Scientist: How does a binder cover exposed hydrophobic side chains while satisfying the charged ones beside them? That is the problem at this site on a DUF192 domain-containing protein from Haladaptatus.

The target sequence is: MHVVHRRDGEERTLVAHVEPVDSLRSRVEGLVRLAVRDDYGLVFEFGSVGDRRASTVATPLALDVVWTENGEVTNVARLPRWTGTARGTGDRVFEFSGGVVRNVRPGDELVTSQAQSSRSTE

The starting nanobody is: QVQLVESGGGLVQPGGSLRLSCAASGRIFSSSSSFAVAWFRQAPGQGLEAVATIVVSTGNIYYADSVKGRFTISRDNSKNTLYLQMNSLRAEDTAVYYCAAIDLTNSGRSYWGQGTLVTVSS

Colleague: Every structure and outcome here comes from computation, with no assay behind it. Numbering runs sequentially along each chain, without an antibody scheme, and mutations are always in the binder.

Scientist: In CDR3, Leu104 rests against target Val36 and makes a backbone hydrogen bond to target Arg37. True or false: with phenylalanine in place of Leu104, predicted binding falls below the start.

Colleague: True, far below, so leucine stays. No reliable pose emerges; perhaps the ring fits poorly beside target Val36.

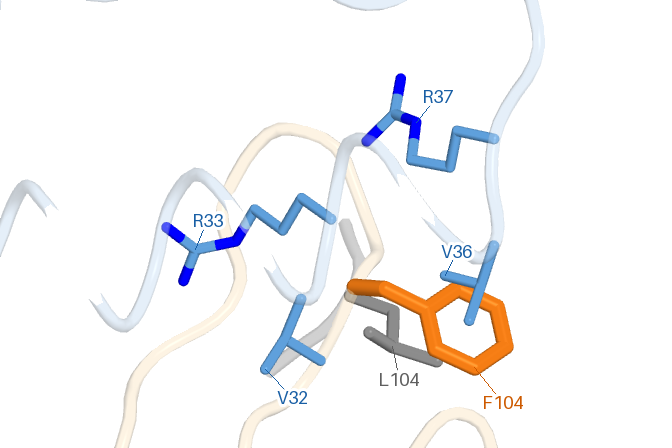
Phenylalanine (orange) in place of Leu104 (gray), with target Val32, Arg33, Val36 and Arg37 in blue. Throughout, dashed lines are the polar contacts of just the one model drawn; the text counts only contacts that most of the models share.

Scientist: Tyr62 and Leu104 touch target Val36, and Asp103 makes a backbone hydrogen bond to target Arg33. Would histidine in place of Tyr62, alanine in place of Asp103 and proline in place of Leu104 be a step backward?

Colleague: Yes, predicted binding worsens, and the pose is uncertain. Proline may distort the loop, but its effect isn't isolated.

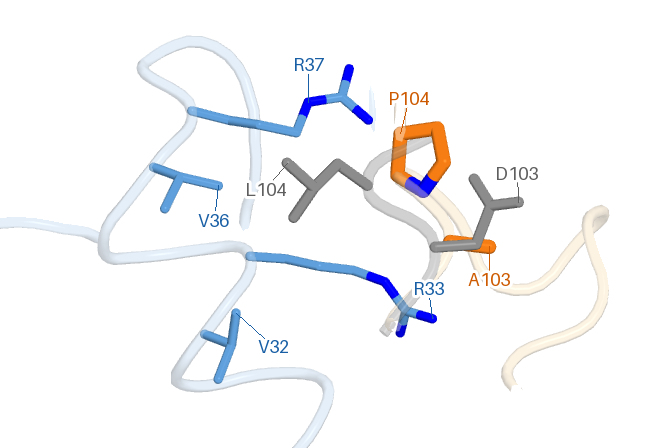
Proline in place of Leu104 and alanine in place of Asp103, with target Arg33 and Val36.

Scientist: Thr53, in CDR2, only grazes target Val32. Does tyrosine in place of Thr53 make the binder stickier?

Colleague: Yes, it is predicted to be stickier and becomes the baseline. The ring lies against target Val32 and Val36, probably covering more hydrophobic surface, although binder Tyr62 loses its contact there.

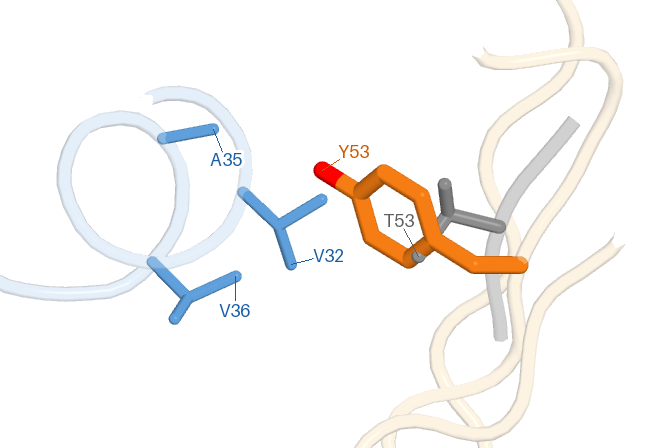
Tyrosine in place of Thr53, with target Val32, Ala35 and Val36.

Scientist: Take threonine in place of Val56, serine in place of Thr105 and proline in place of Gly108. Thr105 brushes target Arg33 and Arg37; the others lack steady contacts. True or false: this mutant falls short of the baseline.

Colleague: False; modelled binding improves, and all three carry forward. Ser105 gains a backbone hydrogen bond to target Arg37, and Pro108 skims target Glu19 and Arg33. Binder Val55, Ile102 and Asn106 add interactions with target Val36, Arg33 and His17, respectively. CDR3 may sit better, though no single mutation earns the credit.

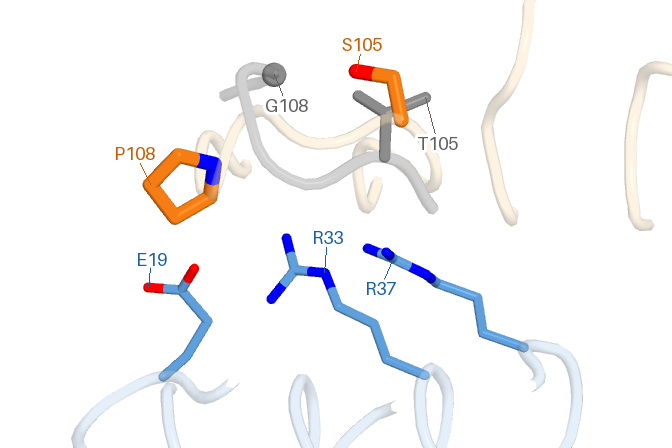
Serine in place of Thr105 and proline in place of Gly108, with target Glu19, Arg33 and Arg37.

Scientist: Ser110, in CDR3, touches target Glu29 and hydrogen-bonds to target Arg33. Would aspartate in place of Ser110 be a step backward?

Colleague: No, the prediction is more like standing still, so serine stays. A new salt bridge to target Arg33 is probably offset by repulsion from target Glu29.

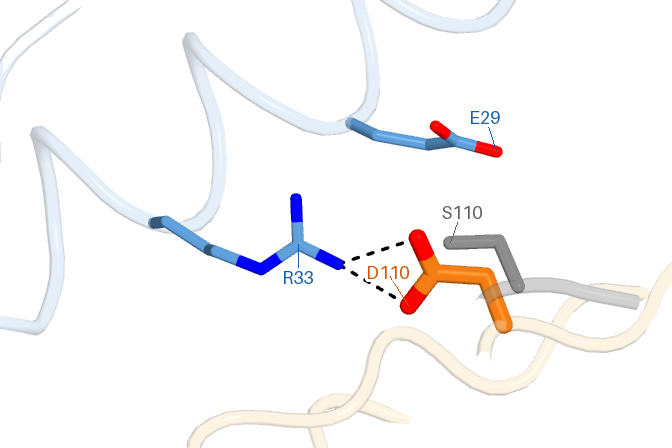
Aspartate in place of Ser110, with target Glu29 and Arg33.

Scientist: Backbone hydrogen bonds link Asp103 and Arg109 to target Arg33, and Ser105 to target Arg37. Do glycine in place of Asp103, arginine in place of Ser105 and tyrosine in place of Arg109 make the binder stickier?

Colleague: No, far less sticky in the prediction, with no dependable pose. Backbone bonds rely on loop shape, which these mutations may disturb.

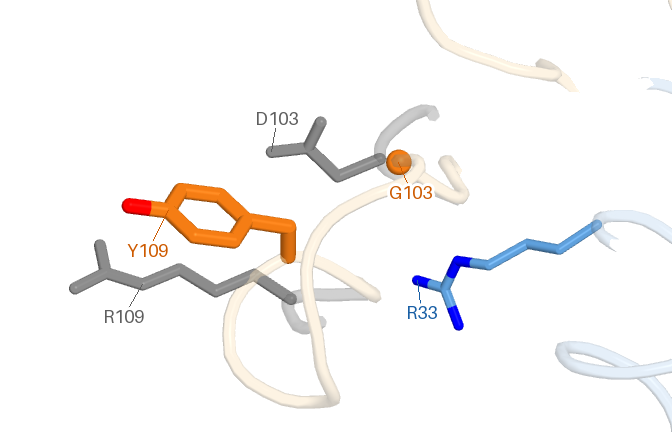
Tyrosine in place of Arg109 and glycine in place of Asp103, overlaid on the baseline pose with target Arg33.

Scientist: Ile102 contacts target Glu29, Val32 and Arg33, Leu104 meets target Val36, and Pro108 skims the surface. True or false: tryptophan in place of Ile102, glutamine in place of Leu104 and histidine in place of Pro108 weaken predicted binding.

Colleague: True, greatly, and the binder's placement is unclear. Crowding and lost hydrophobic contact are both plausible.

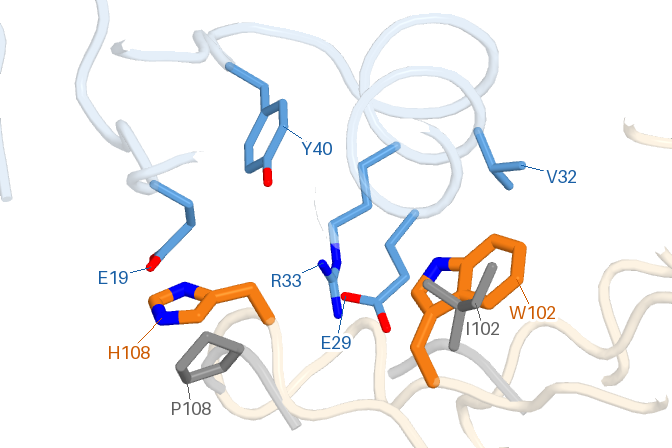
Tryptophan in place of Ile102 and histidine in place of Pro108, overlaid on the baseline pose with target Glu19 and Val32.

Scientist: Would glutamate in place of Leu104 alone, at that contact with target Val36, be a step backward?

Colleague: Yes, computed binding worsens sharply, leaving no trustworthy pose. Burying a charge against valine is probably costly.

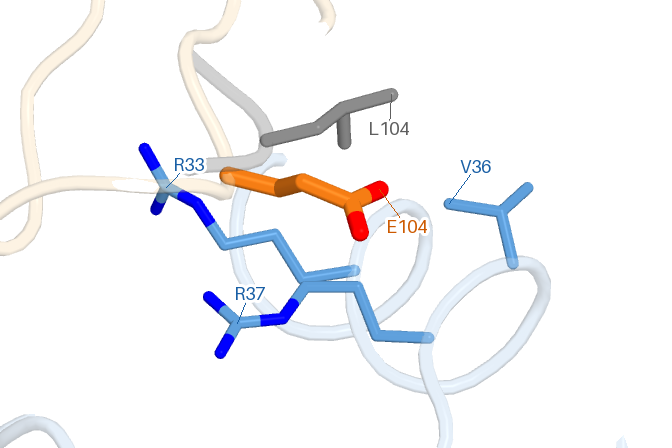
Glutamate in place of Leu104, overlaid on the baseline pose with target Val36 and Arg37.

Scientist: Consider glutamate in place of Ile102, asparagine in place of Asp103 and aspartate in place of Arg109. All three original residues contact target Arg33. Is this mutant stickier?

Colleague: No, it is expected to be much less sticky. Its contacts are uncertain, but Glu102 would bring a carboxylate near target Glu29 and Val32, likely suiting neither.

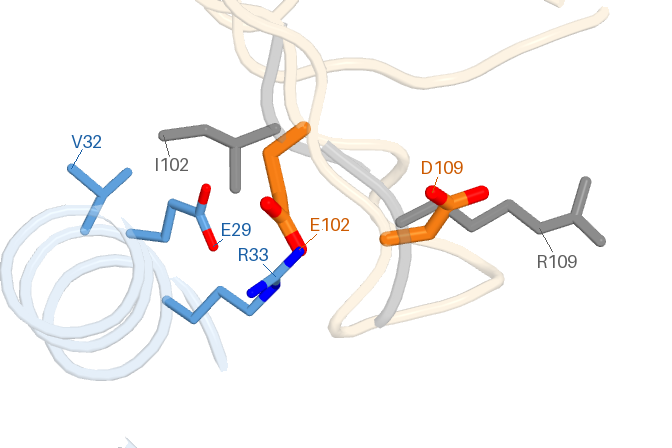
Glutamate in place of Ile102 and aspartate in place of Arg109, overlaid on the baseline pose with target Glu29, Val32 and Arg33.

Scientist: Tyr53 covers target Val32 and Val36, Ser105 bonds to target Arg37, and Pro108 grazes target Glu19. True or false: threonine in place of Tyr53, arginine in place of Ser105 and glycine in place of Pro108 reduce modelled binding.

Colleague: True, by a lot, with no convincing pose. Losing the ring may matter, as may either CDR3 mutation.

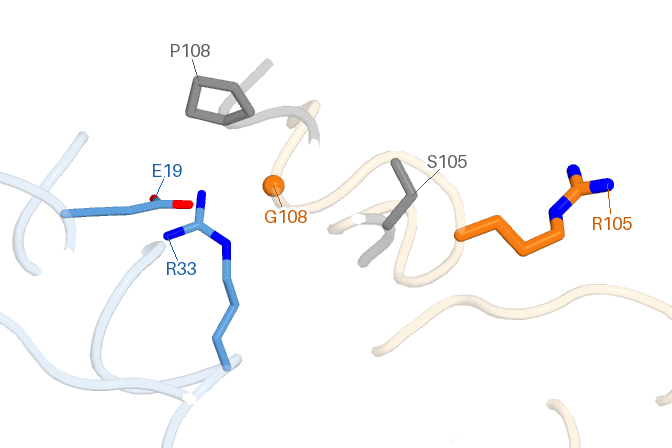
Glycine in place of Pro108 and arginine in place of Ser105, with target Glu19 and Arg33.

Scientist: Ser34 in CDR1 and Asn60 in CDR2 lack steady contacts, while Pro108 lightly touches target Glu19 and Arg33. Would asparagine in place of Ser34, lysine in place of Asn60 and asparagine in place of Pro108 be a step backward?

Colleague: No, a predicted step forward, and this becomes the baseline. Asn108 nestles against target Glu19, hydrogen-bonds to it, and adds a backbone bond to target Arg33. That suggests a better polar match, although the other mutations, still without steady contacts, may contribute.

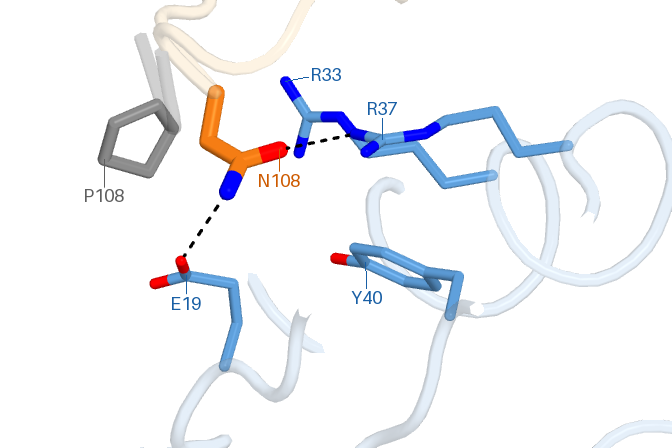
Asparagine in place of Pro108, with target Glu19, Arg33, Arg37 and Tyr40.

Scientist: Ile102 lies against target Glu29, Val32 and Arg33; Ser105 and Arg109 bond to target Arg37 and Arg33, respectively. Do leucine in place of Ile102, isoleucine in place of Ser105 and glutamate in place of Arg109 make it stickier?

Colleague: No, about equally sticky as modelled, so the baseline stands. Leu102 still meets target Glu29 and Val32, and Glu109 keeps the backbone bond. Binder Ile105 and Asn106 lose their hold, but new bonds from binder Ser107 to target Glu19 and Arg33 may compensate.

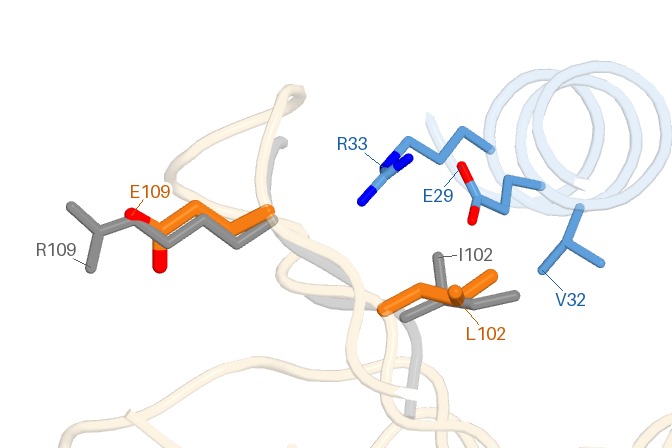
Leucine in place of Ile102 and glutamate in place of Arg109, with target Glu29, Val32 and Arg33.

Scientist: Take leucine in place of Tyr53, tyrosine in place of Ile102 and glutamine in place of Leu104. Together, the original residues cover target Val32 and Val36. True or false: predicted binding drops.

Colleague: True, steeply, and no clear pose remains. The combination probably spoils the fit around those valines.

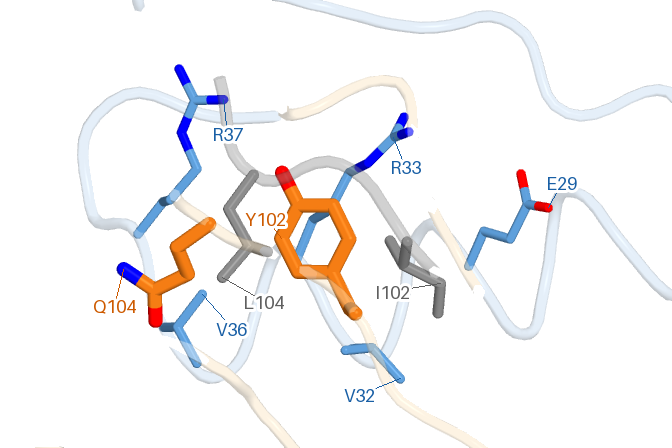
Tyrosine in place of Ile102 and glutamine in place of Leu104, with target Val32 and Val36.

Scientist: Tyr62 now touches target Pro60, while Ile102 and Ser110 both meet target Glu29 and Arg33. Would histidine in place of Tyr62, methionine in place of Ile102 and phenylalanine in place of Ser110 be a step backward?

Colleague: Yes, computed binding is far worse and the pose doubtful. One possible cause is that phenylalanine's side chain cannot hydrogen-bond as serine's does.

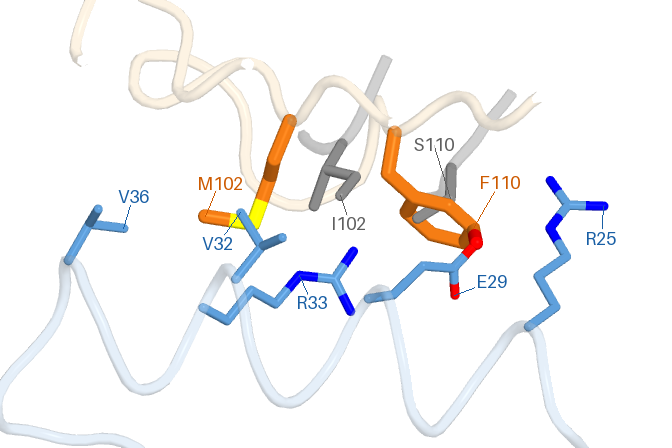
Phenylalanine in place of Ser110 and methionine in place of Ile102, with target Glu29, Val32 and Arg33.

Scientist: Leu104 touches target Val36, Asn106 hydrogen-bonds to target His17 and Arg37, and Asn108 to target Glu19. Do glutamine in place of Leu104, tyrosine in place of Asn106 and tryptophan in place of Asn108 make it stickier?

Colleague: No, far less sticky by prediction, and the pose changes. Gln104 meets target Leu24, Tyr106 has no steady partner, and Trp108 lies among target residues including Leu24, Arg27 and Phe44. These contacts apparently cannot replace the original network.

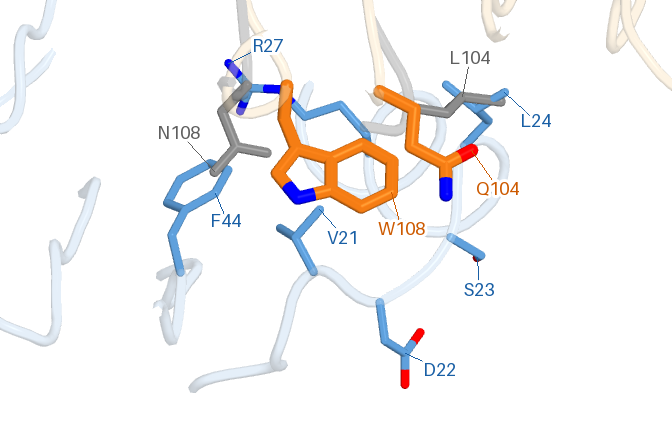
Tryptophan in place of Asn108 and glutamine in place of Leu104, with target Leu24, Arg27 and Phe44 and the baseline overlaid on the mutant's pose.

Scientist: True or false: with tyrosine in place of Leu104, which contacts target Val36 and Arg37, predicted binding no longer matches the baseline.

Colleague: True, it is predicted to bind less well. Tyr104 still touches target Val36 but loses the backbone bond to target Arg37. Binder Tyr53 and Val55 slip off that valine, although binder Asp65 gains contact with target Trp82. The ring may disrupt its neighbours' packing.

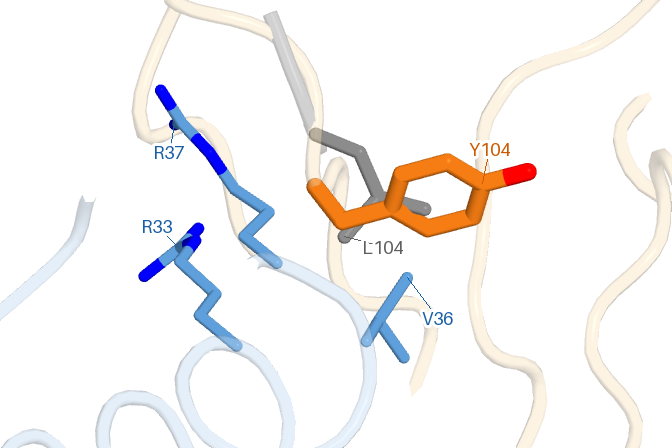
Tyrosine in place of Leu104, with target Arg33, Val36 and Arg37.

Scientist: Would valine in place of Tyr53, which spans target Val32 and Val36, be a step backward?

Colleague: Yes, modelled binding worsens. Val53 hardly reaches target Val32, and binder Tyr62 returns to target Val36. Like threonine, valine seems too short.

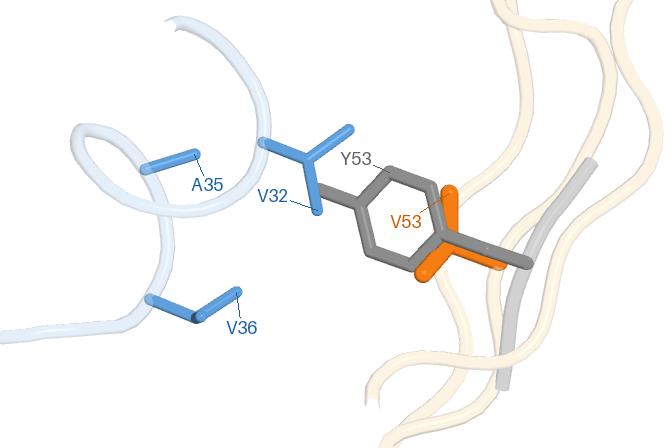
Valine in place of Tyr53, with target Val32, Ala35 and Val36.

Scientist: Tyr53 and Ile102 share target Val32, and Asn108 bonds to target Glu19. Do phenylalanine in place of Tyr53, glutamate in place of Ile102 and glutamate in place of Asn108 make it stickier?

Colleague: No, it is predicted to be far less sticky, without a reliable pose. The new glutamates may repel target Glu29 and Glu19; phenylalanine's own effect is unknown.

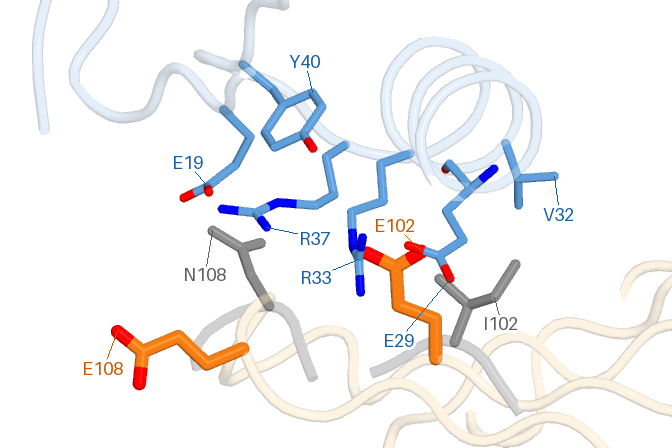
Glutamate in place of both Ile102 and Asn108, overlaid on the baseline pose with target Glu19 and Glu29.

Scientist: Which design comes out best?

Colleague: The baseline carrying Asn34, Tyr53, Thr56, Lys60, Ser105 and Asn108, predicted to bind far better than the start.

Its sequence is: QVQLVESGGGLVQPGGSLRLSCAASGRIFSSSSNFAVAWFRQAPGQGLEAVAYIVTSTGKIYYADSVKGRFTISRDNSKNTLYLQMNSLRAEDTAVYYCAAIDLSNSNRSYWGQGTLVTVSS

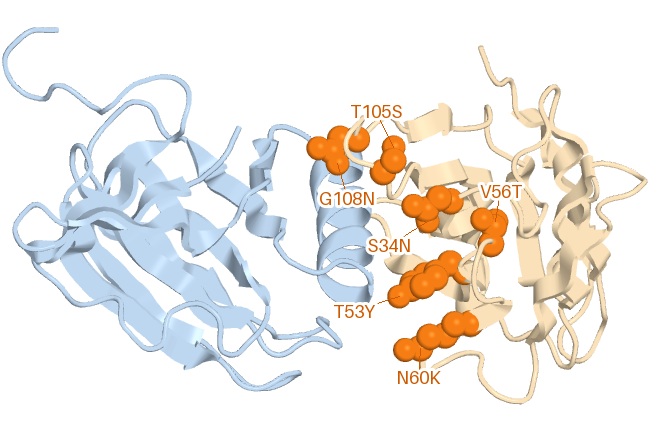
The whole final complex, with the target pale blue, the binder pale orange and side chains that differ from the start as orange spheres.

Scientist: What does this target want from a binder?

Colleague: The predictions favor hydrophobic cover over target Val32 and Val36: tyrosine's reach at binder position 53, leucine at 104, and isoleucine or perhaps leucine at 102. The binder's framework residues Phe40, Leu48 and Trp112, never varied, extend that cover around target Val28.

Alongside, they favor a CDR3 that keeps its backbone bonds to target Arg33 and Arg37, with small polar side chains such as Asn106, Asn108 and Ser110 facing target His17, Glu19 and Glu29, respectively.

They argue against aromatic rings or glutamate at binder position 104 and short side chains at 53. Glutamate or large rings at 102 also look unfavorable, though only combined mutations support that, and aspartate at 110 offers no predicted gain despite its salt bridge.